# Mutating a minibinder against an Acinetobacter Arc-like protein

The starting design was a 65-residue minibinder of three helices, which lay against its target mainly through the first and third. The target was an Arc-like DNA binding domain-containing protein from Acinetobacter, or possibly one domain of it.

Target sequence: MSNQADHTIVRLRVPPELKQKIEKSAEENNRSQSAEMVARLEQSFESAFFSDEEKAQYGKGFLSGTATALSMLYGNVLNKLEHQYTNNPTPELHLEVEKYKFLIEKLELIADNKDKSPILDEFKKAP

Starting binder: SKRELVEKEYFRLANSPENQEEIARMEDEIIEKYDGDPEKILEKIVELGQSFGEMFMDQAEKKFQ

Backbone model:
Amino acid sequence: MSNQADHTIVRLRVPPELKQKIEKSAEENNRSQSAEMVARLEQSFESAFFSDEEKAQYGKGFLSGTATALSMLYGNVLNKLEHQYTNNPTPELHLEVEKYKFLIEKLELIADNKDKSPILDEFKKAP
Amino acid sequence: SKRELVEKEYFRLANSPENQEEIARMEDEIIEKYDGDPEKILEKIVELGQSFGEMFMDQAEKKFQ
């Protein structure tokens, strides 16, 4: 329970459109309009809770099911490519084999929430 | 803390069966669209995850603004 002696009264003239937004938001949050305004003012002085990089890492985490499925699919492709390379060791097949090894490694890191680098930057570095 | 509340709401959104079903449909669309181009599929799936992470965190932050 807050000590009301610590609070001050501030009077504001509020445009009608803003008043309506405050009323709607207060109803949605099940609190008084005064409590809604105080919360929003406090929030305006706070920095963003999470950086863009942190947000991206959270997003990658929930893709683990798809990353696992793709890793298995690409594992089947890699097995076929390795068989072909064994029978006909060309530079082109070597590059394809290495490409799929790289893709599977990245997918396994994504599936385990351990991928810390942008996949696109690594593709740009590949020959 | 508010950061902890935002993170909890993020995981609620991300683990929601309705949202997971929608994301799964979008993933299937990517896989179908770029069939035969496994590097592009991986690129687009990673981009999708980054986009949803940003969107869910933005929504969670707004809830506690």
């Amino acid at each position: 329970m807050s000590n009301q002696a610590d609070h001050t009264i501030v009077r504001l003239r509020v445009p009608p459109e803003l008043k309506q937004k405050i009323e709607k938001s207060a109803e949605e949050n099940n609190r008084s309009q005064s409590a809604e305004m105080v919360a929003r003012l406090e929030q305006s002085f706070e920095s963003a809770f999470f950086s863009d990089e942190e947000k991206a890492q959270y997003g990658k985490g929930f893709l683990s099911g798809t990353a696992t499925a793709l890793s298995m699919l690409y594992g089947n492709v890699l097995n076929k490519l390795e068989h072909q390379y064994t029978n006909n060791p060309t530079p082109e097949l070597h590059l394809e084999v290495e490409k799929y090894k790289f893709l599977i490694e990245k997918l396994e890191l994504i599936a385990d929430n351990k991928d810390k680098s942008p996949i696109l930057d690594e593709f740009k570095k590949a020959p | 803390s508010k950061r902890e509340l935002v993170e909890k709401e993020y995981f609620r959104l991300a683990n929601s069966p309705e949202n997971q079903e929608e994301i799964a449909r979008m993933e299937d669309e990517i896989i179908e669209k770029y069939d035969g181009d496994p590097e592009k599929i991986l690129e687009k799936i990673v981009e999708l995850g980054q986009s949803f992470g940003e969107m869910f965190m933005d929504q969670a932050e707004k809830k506690f603004q």

All structures and binding effects described here were computed by prediction, and none was measured at the bench.

At one end of the interface, binder Arg3 and Glu61 held the target loop carrying Phe49 and Phe50. In the middle, binder side chains gathered around target Tyr58 and Phe62. At the far end, binder Leu42 rested on target Leu103, Lys106 and Leu107. Each step mutated the working design, meaning the best binder so far, and was judged against it.

## Step 1: R3K, V6P and G53P

In helix 1, Arg3 hydrogen-bonded to the backbone of target Phe49, lay against Phe50 and formed a salt bridge with Glu54, while binder Val6 touched both rings. Gly53, in helix 3, grazed target Gly59 and Phe62.

The variant was predicted to bind much more weakly and was dropped. No reliable pose emerged. Proline lacks the amide hydrogen a helix needs, so two of them may well have distorted the fold.

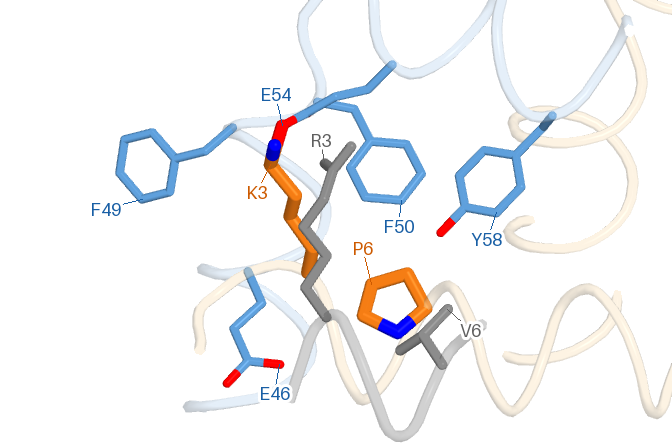
R3K and V6P near target Phe49, Phe50 and Glu54, with old side chains gray, new ones orange and target residues blue. Only one of the repeated predictions is pictured each time, with dashes for its possible hydrogen bonds; the description keeps to bonds found in a majority of the models.

## Step 2: E43W and M57Q

Both positions lay in helix 3, where Glu43 skimmed target Leu120 and Phe123, and Met57 rested on target Phe50 and Lys55.

These mutations were expected to hurt badly, and the binder could not be placed with confidence. A polar amide may have been a poor substitute for methionine against a ring, or the tryptophan may have been too bulky.

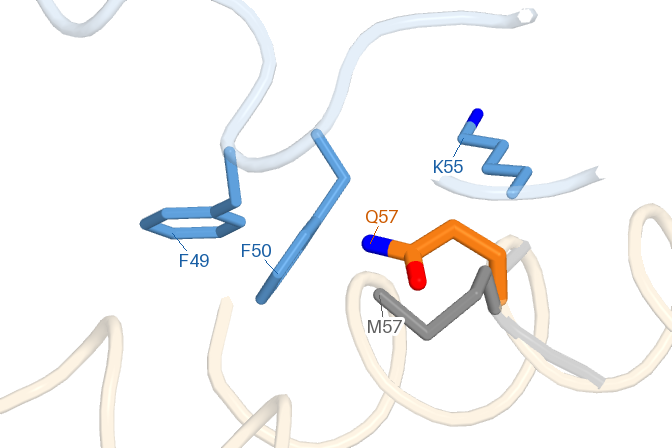
M57Q overlaid on the earlier design's pose, with target Phe49, Phe50 and Lys55.

## Step 3: F11L and N15Q

In helix 1, Phe11 leaned on target Tyr58, whereas Asn15 had no lasting partner.

The pair was predicted to tighten binding and entered the working design. Neither new side chain kept a steady hold on the target. Elsewhere, binder Glu7 moved its packing from target Tyr58 to Phe50, binder Leu42 gained target Phe102, and binder Glu61 gained target Ala48. Perhaps the helices settled better, though neither mutation can be credited alone.

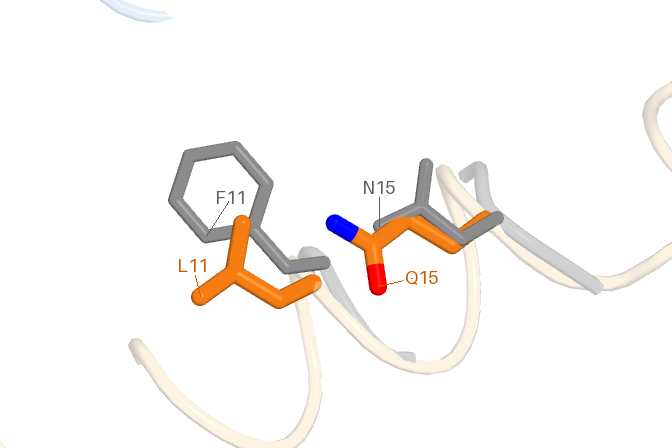
F11L and N15Q, with the old binder superimposed on the new pose.

## Step 4: E7F and F56M

Glu7, in helix 1, touched target Phe50 and hydrogen-bonded to target Tyr58. Phe56, in helix 3, met target Phe62.

Predicted binding fell sharply, leaving no trustworthy pose. Phenylalanine could not have kept the glutamate's hydrogen bond, a plausible cost, although the methionine may have contributed.

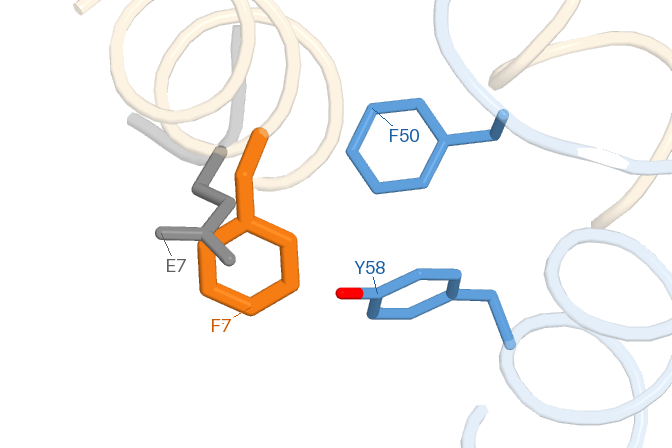
E7F beside target Phe50 and Tyr58.

## Step 5: D35E and D58E

Two salt-bridging aspartates each grew by one methylene. Asp35, in the loop before helix 3, paired with target Lys99 close to target Glu96, and Asp58, in helix 3, paired with target Lys55.

Conservative as they looked, the mutations were expected to hurt greatly. There was no dependable pose to inspect, but since charge was preserved, reach or local backbone preference probably mattered at one or both sites.

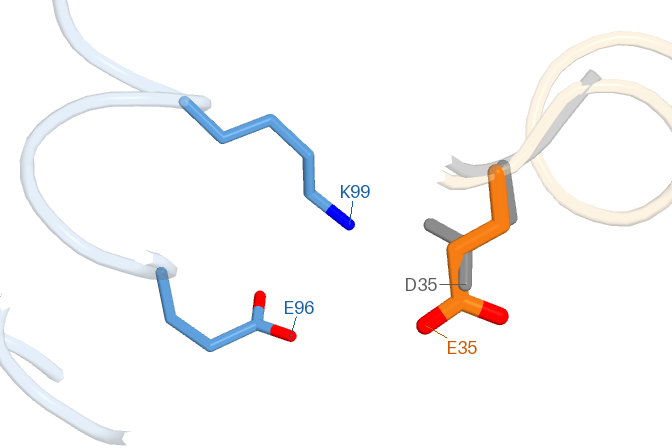
D35E with target Glu96 and Lys99.

## Step 6: E54R and M57W

On helix 3, the binder's Glu54 touched target Ala56, and its Met57 sat among target Phe50, Lys55 and Tyr58.

This variant was predicted to bind more weakly. Trp57 kept the same neighbours, but Arg54 found no steady partner and the pose shifted. Binder Tyr10 lost its hydrogen bond to the backbone of target Tyr58, and binder Ala14 and Ile31 left target Phe62 and Tyr74. The large indole may have levered the binder out of position.

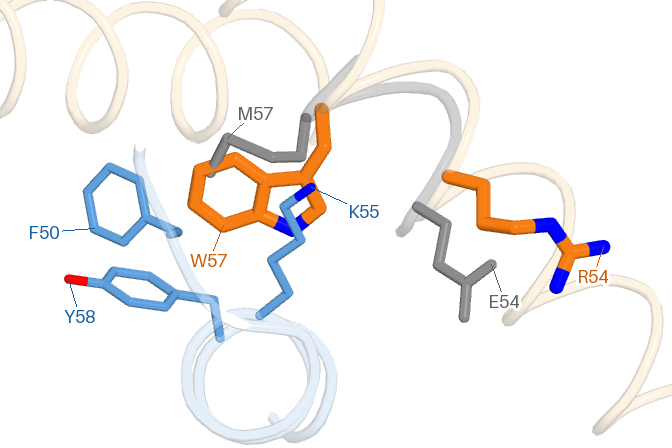
M57W and E54R near target Phe50, Lys55 and Tyr58, with the old binder laid onto the new pose.

## Step 7: E39M, V46L and Q65R

In helix 3, Glu39 had no stable contact and Val46 touched target Leu63 and Ile119. The terminal Gln65 lay on target Phe49.

Together the mutations were expected to hurt. Met39 reached target Leu103, Leu46 kept target Leu63, and both touched target Phe123. Arg65 met target Glu46 but came near target Lys55, while binder Asp35 lost its salt bridge. The electrostatic costs may have outweighed the added hydrophobic contact.

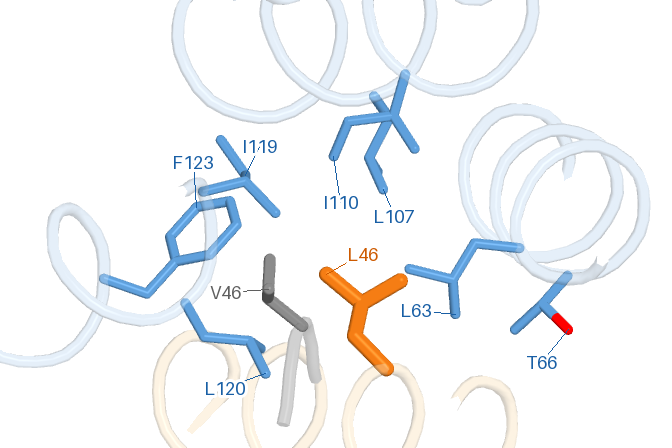
V46L among target Leu63, Ile119, Phe123 and their neighbours.

## Step 8: R3M and E61Q

Arg3 and Glu61, on helices 1 and 3, both hydrogen-bonded to the backbone of the target loop, and they formed salt bridges with target Glu54 and Lys55, respectively.

Far weaker binding was predicted, with no convincing placement of the binder. Neutral side chains could preserve neither salt bridge, which probably loosened this end of the interface.

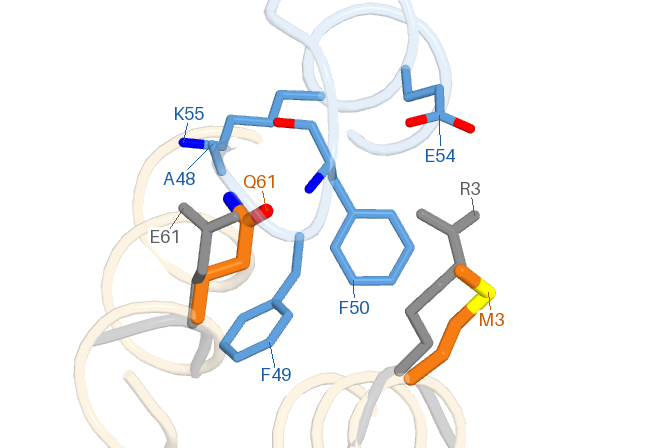
E61Q and R3M on the earlier design's pose, with target Ala48, Phe49, Phe50, Glu54 and Lys55.

## Step 9: V6I and G53Y

Val6 rested on target Phe49 and Phe50, while Gly53 lightly brushed target Tyr58, Gly59 and Phe62.

The pair was expected to hurt severely and gave no reliable pose. Isoleucine added just one carbon, so the likelier cause was a tyrosine ring forced into the narrow gap between binder and target helices.

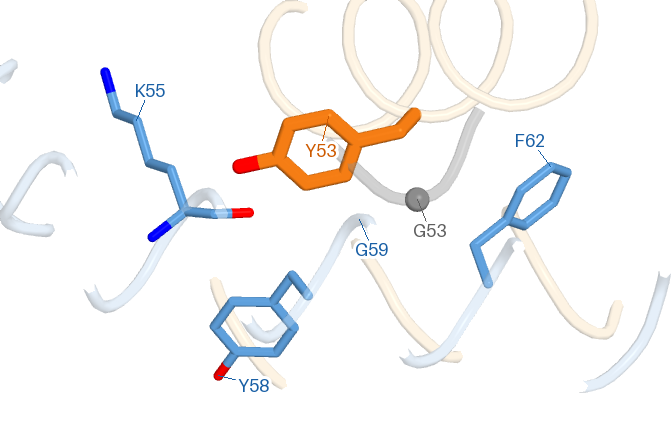
G53Y facing target Lys55, Tyr58, Gly59 and Phe62.

## Step 10: R3K

This mutation returned alone, replacing the arginine that engaged target Phe49, Phe50 and Glu54.

The binder was predicted to bind more weakly. Lys3 kept the salt bridge and the contact with target Phe50 but lost the hydrogen bond to the Phe49 backbone, and binder Glu61 slipped off target Ala48. Positive charge was apparently not enough, as arginine's broad guanidinium can serve several partners more readily than lysine's amine.

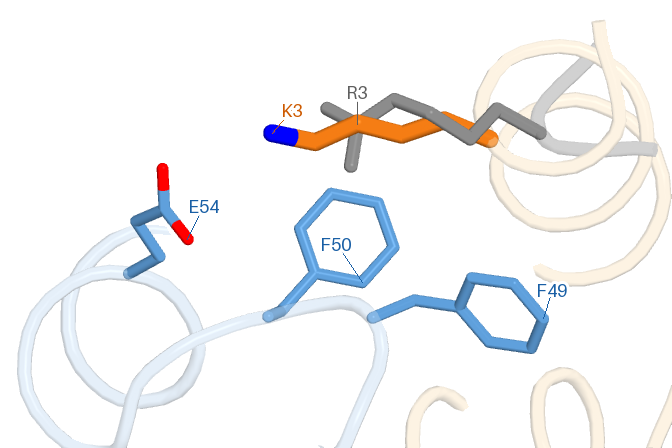
R3K with target Phe49, Phe50 and Glu54.

## Step 11: F56L

Phe56, in helix 3, was one of several binder side chains surrounding target Phe62.

With leucine there, the binder was predicted to bind much more tightly and became the working design. Leu56 still touched target Phe62, so the contacts alone did not explain the gain. A smaller aliphatic group may have fitted the ring with less crowding.

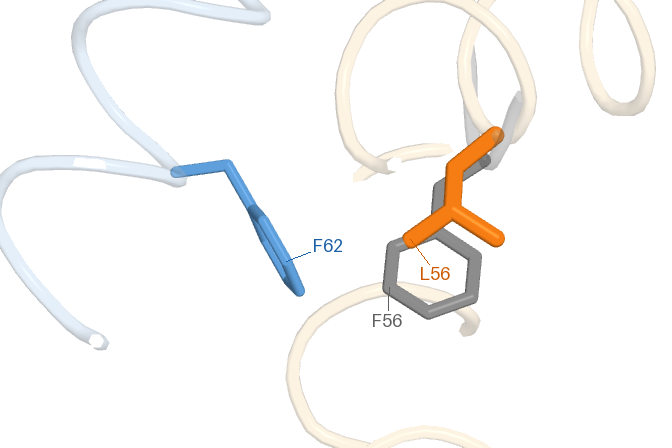
F56L against target Phe62.

## Step 12: G53T and E54N

Gly53 lay just within reach of target Gly59 and Phe62, and the adjacent binder Glu54 rested on target Ala56.

These mutations were expected to hurt considerably. Thr53 pressed on target Tyr58 and Gly59, while Asn54 only grazed target Lys55. Farther away, binder Pro38 and Glu39 lost target Phe102. Threonine may have wedged the helices apart, consistent with the earlier replacements of Gly53, though none was tested alone.

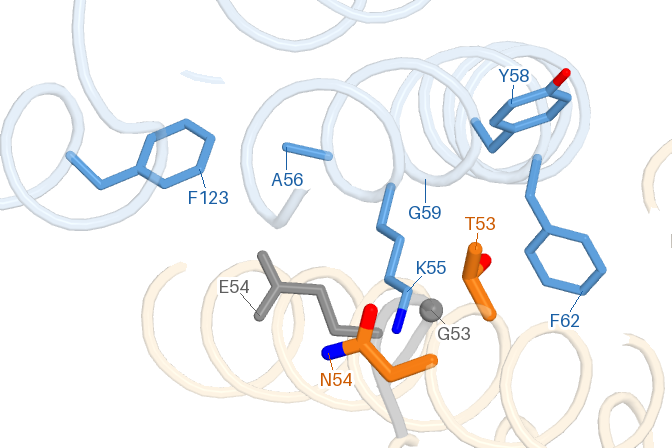
G53T and E54N near target Lys55, Ala56, Tyr58, Gly59 and Phe62.

## Step 13: Y10F

Tyr10, in helix 1, lay against target Tyr58 and hydrogen-bonded to its backbone.

Predicted binding was essentially unchanged, and tyrosine stayed. Phe10 kept the ring contact, and binder Glu7 gained packing against target Tyr58. The hydroxyl seemed dispensable, or else its loss was compensated.

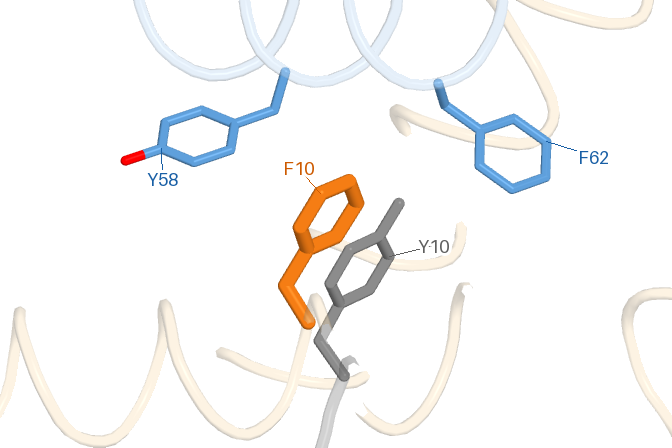
Y10F beside target Tyr58 and Phe62.

## Step 14: Q50E

Midway along helix 3, Gln50 touched target Gly59 and Lys60.

The mutation was expected neither to help nor to hurt appreciably, and was not kept. Glu50 retained both contacts and added target Leu63. It formed no salt bridge with the lysine, which may be why the charge brought no benefit.

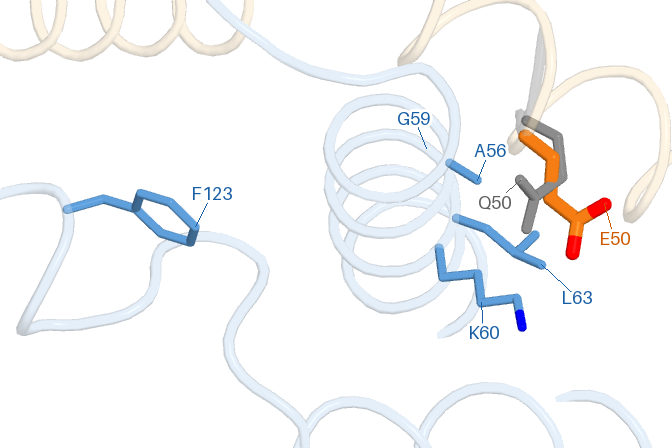
Q50E near target Gly59, Lys60 and Leu63.

## Step 15: D35Y, P38L and E43I

The loop residue Asp35 paired with target Lys99. Early in helix 3, Pro38 sat on target Phe102 and Leu103, and Glu43 skimmed target Ile119.

The prediction was for much weaker binding, without a credible pose. Removing the salt bridge could have been responsible, as could losing a proline well suited to starting a helix.

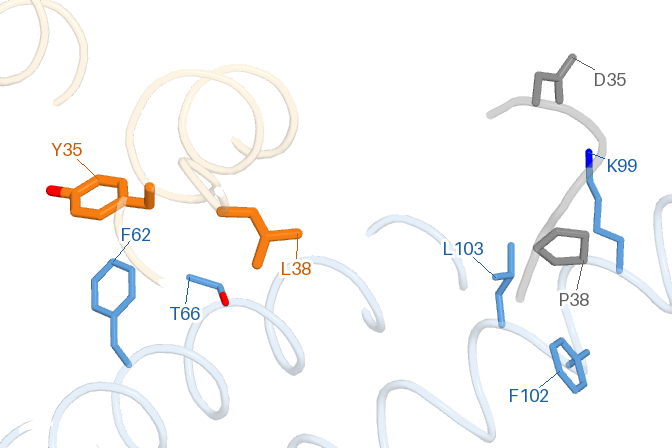
P38L and D35Y overlaid on the earlier design's pose, near target Lys99, Phe102 and Leu103.

## Step 16: I45L and F52V

On helix 3, Ile45 met target Leu70 and Phe52 met target Phe62.

This combination was predicted to bind far more weakly. Val52 still reached target Phe62, but Leu45 only brushed target Leu63, Thr66 and Leu70. The pose shifted, and binder Pro38, Glu39 and Leu42 all lost target Phe102. Both replacements were hydrophobic, so shape and volume probably mattered for seating the helix.

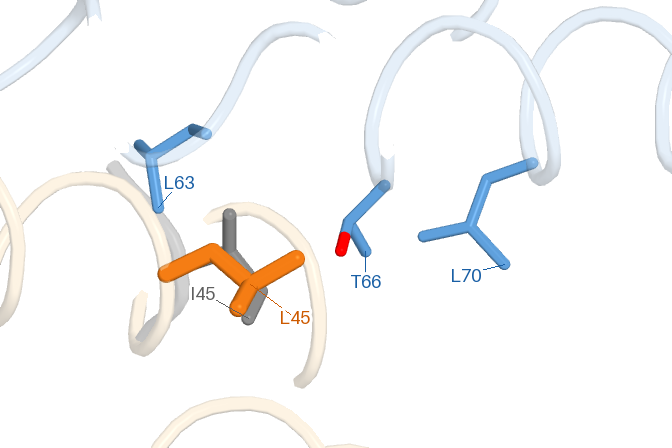
I45L with target Leu63, Thr66 and Leu70, the old binder superimposed on the new pose.

## Step 17: I23T, E27H and Q50R

In helix 2, Ile23 touched target Phe62 and Thr66, and binder Glu27 scarcely reached that threonine. Gln50 lay on target Gly59 and Lys60.

The trio was expected to help and was carried forward. Thr23 kept target Phe62, His27 settled on target Leu70, and Arg50 lay along target Gly59 and Leu63. The histidine ring and arginine's long stem may have covered these leucines better, but their contributions were not separated.

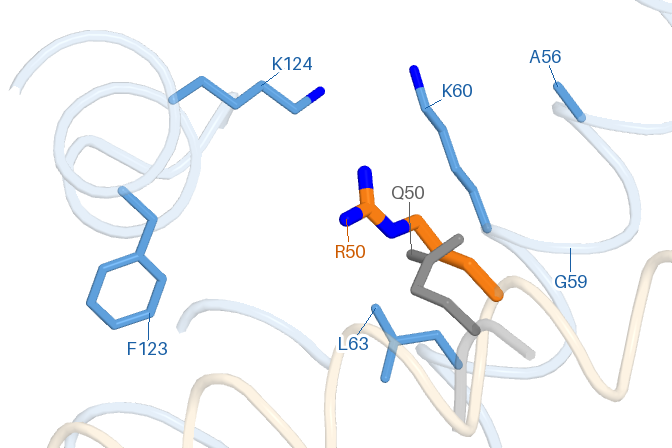
Q50R near target Gly59, Lys60 and Leu63.

## Step 18: L42M and R50Q

In helix 3, Leu42 sat among target Phe102, Lys106 and Leu107, and Arg50 touched target Gly59 and Leu63.

The variant was predicted to bind about as tightly, so the working design stood. Met42 added target Leu103, while Gln50 traded target Leu63 for Lys60 and hydrogen-bonded to the backbone of target Ala56. Either both positions were tolerant or their effects cancelled.

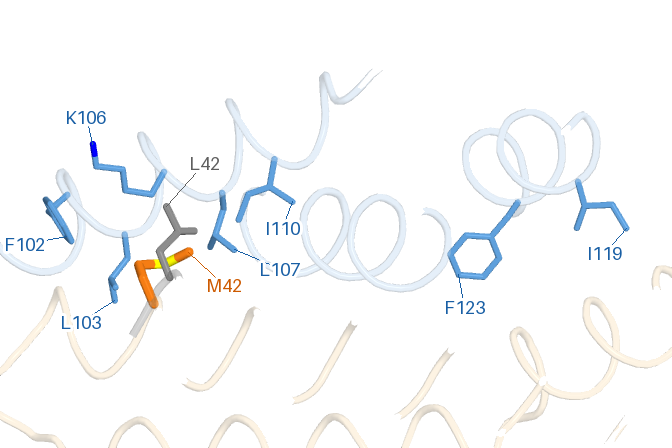
L42M among target Phe102, Leu103, Lys106 and Leu107.

## The resulting design and what the target wants

The best design came from step 17 and carried F11L, N15Q, I23T, E27H, Q50R and F56L. It had a confidently modelled interface and was predicted to bind much more tightly than the start.

Final binder: SKRELVEKEYLRLAQSPENQEETARMHDEIIEKYDGDPEKILEKIVELGRSFGEMLMDQAEKKFQ

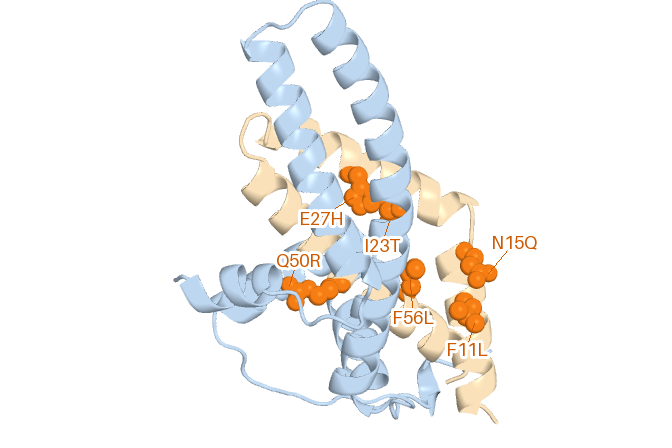
The final complex, with the target pale blue, the binder pale orange and side chains differing from the start as orange spheres.

At the target's Phe49 and Phe50 loop, the predictions favored binder Arg3 and Glu61, each combining backbone hydrogen bonding with a salt bridge, and even lysine fell short at position 3. Binder Val6, Glu7, Met57 and Asp58 completed this patch, although they were only ever changed alongside other residues.

In the centre, the predictions favored a close fit around target Tyr58 and Phe62. On the binder, that meant an aromatic ring at position 10, probably glycine at 53 and phenylalanine at 52, and most clearly leucine over phenylalanine at 56. Binder position 50 appeared to accept several long polar side chains.

At the far end, the favored design placed His27 and Ile45 on target Leu70, Pro38 and a hydrophobic residue 42 on target Phe102, and Asp35 beside target Lys99. The predictions argued against variants with prolines inside helices, added bulk at binder positions 53 or 57, or neutralized or lengthened salt-bridging side chains.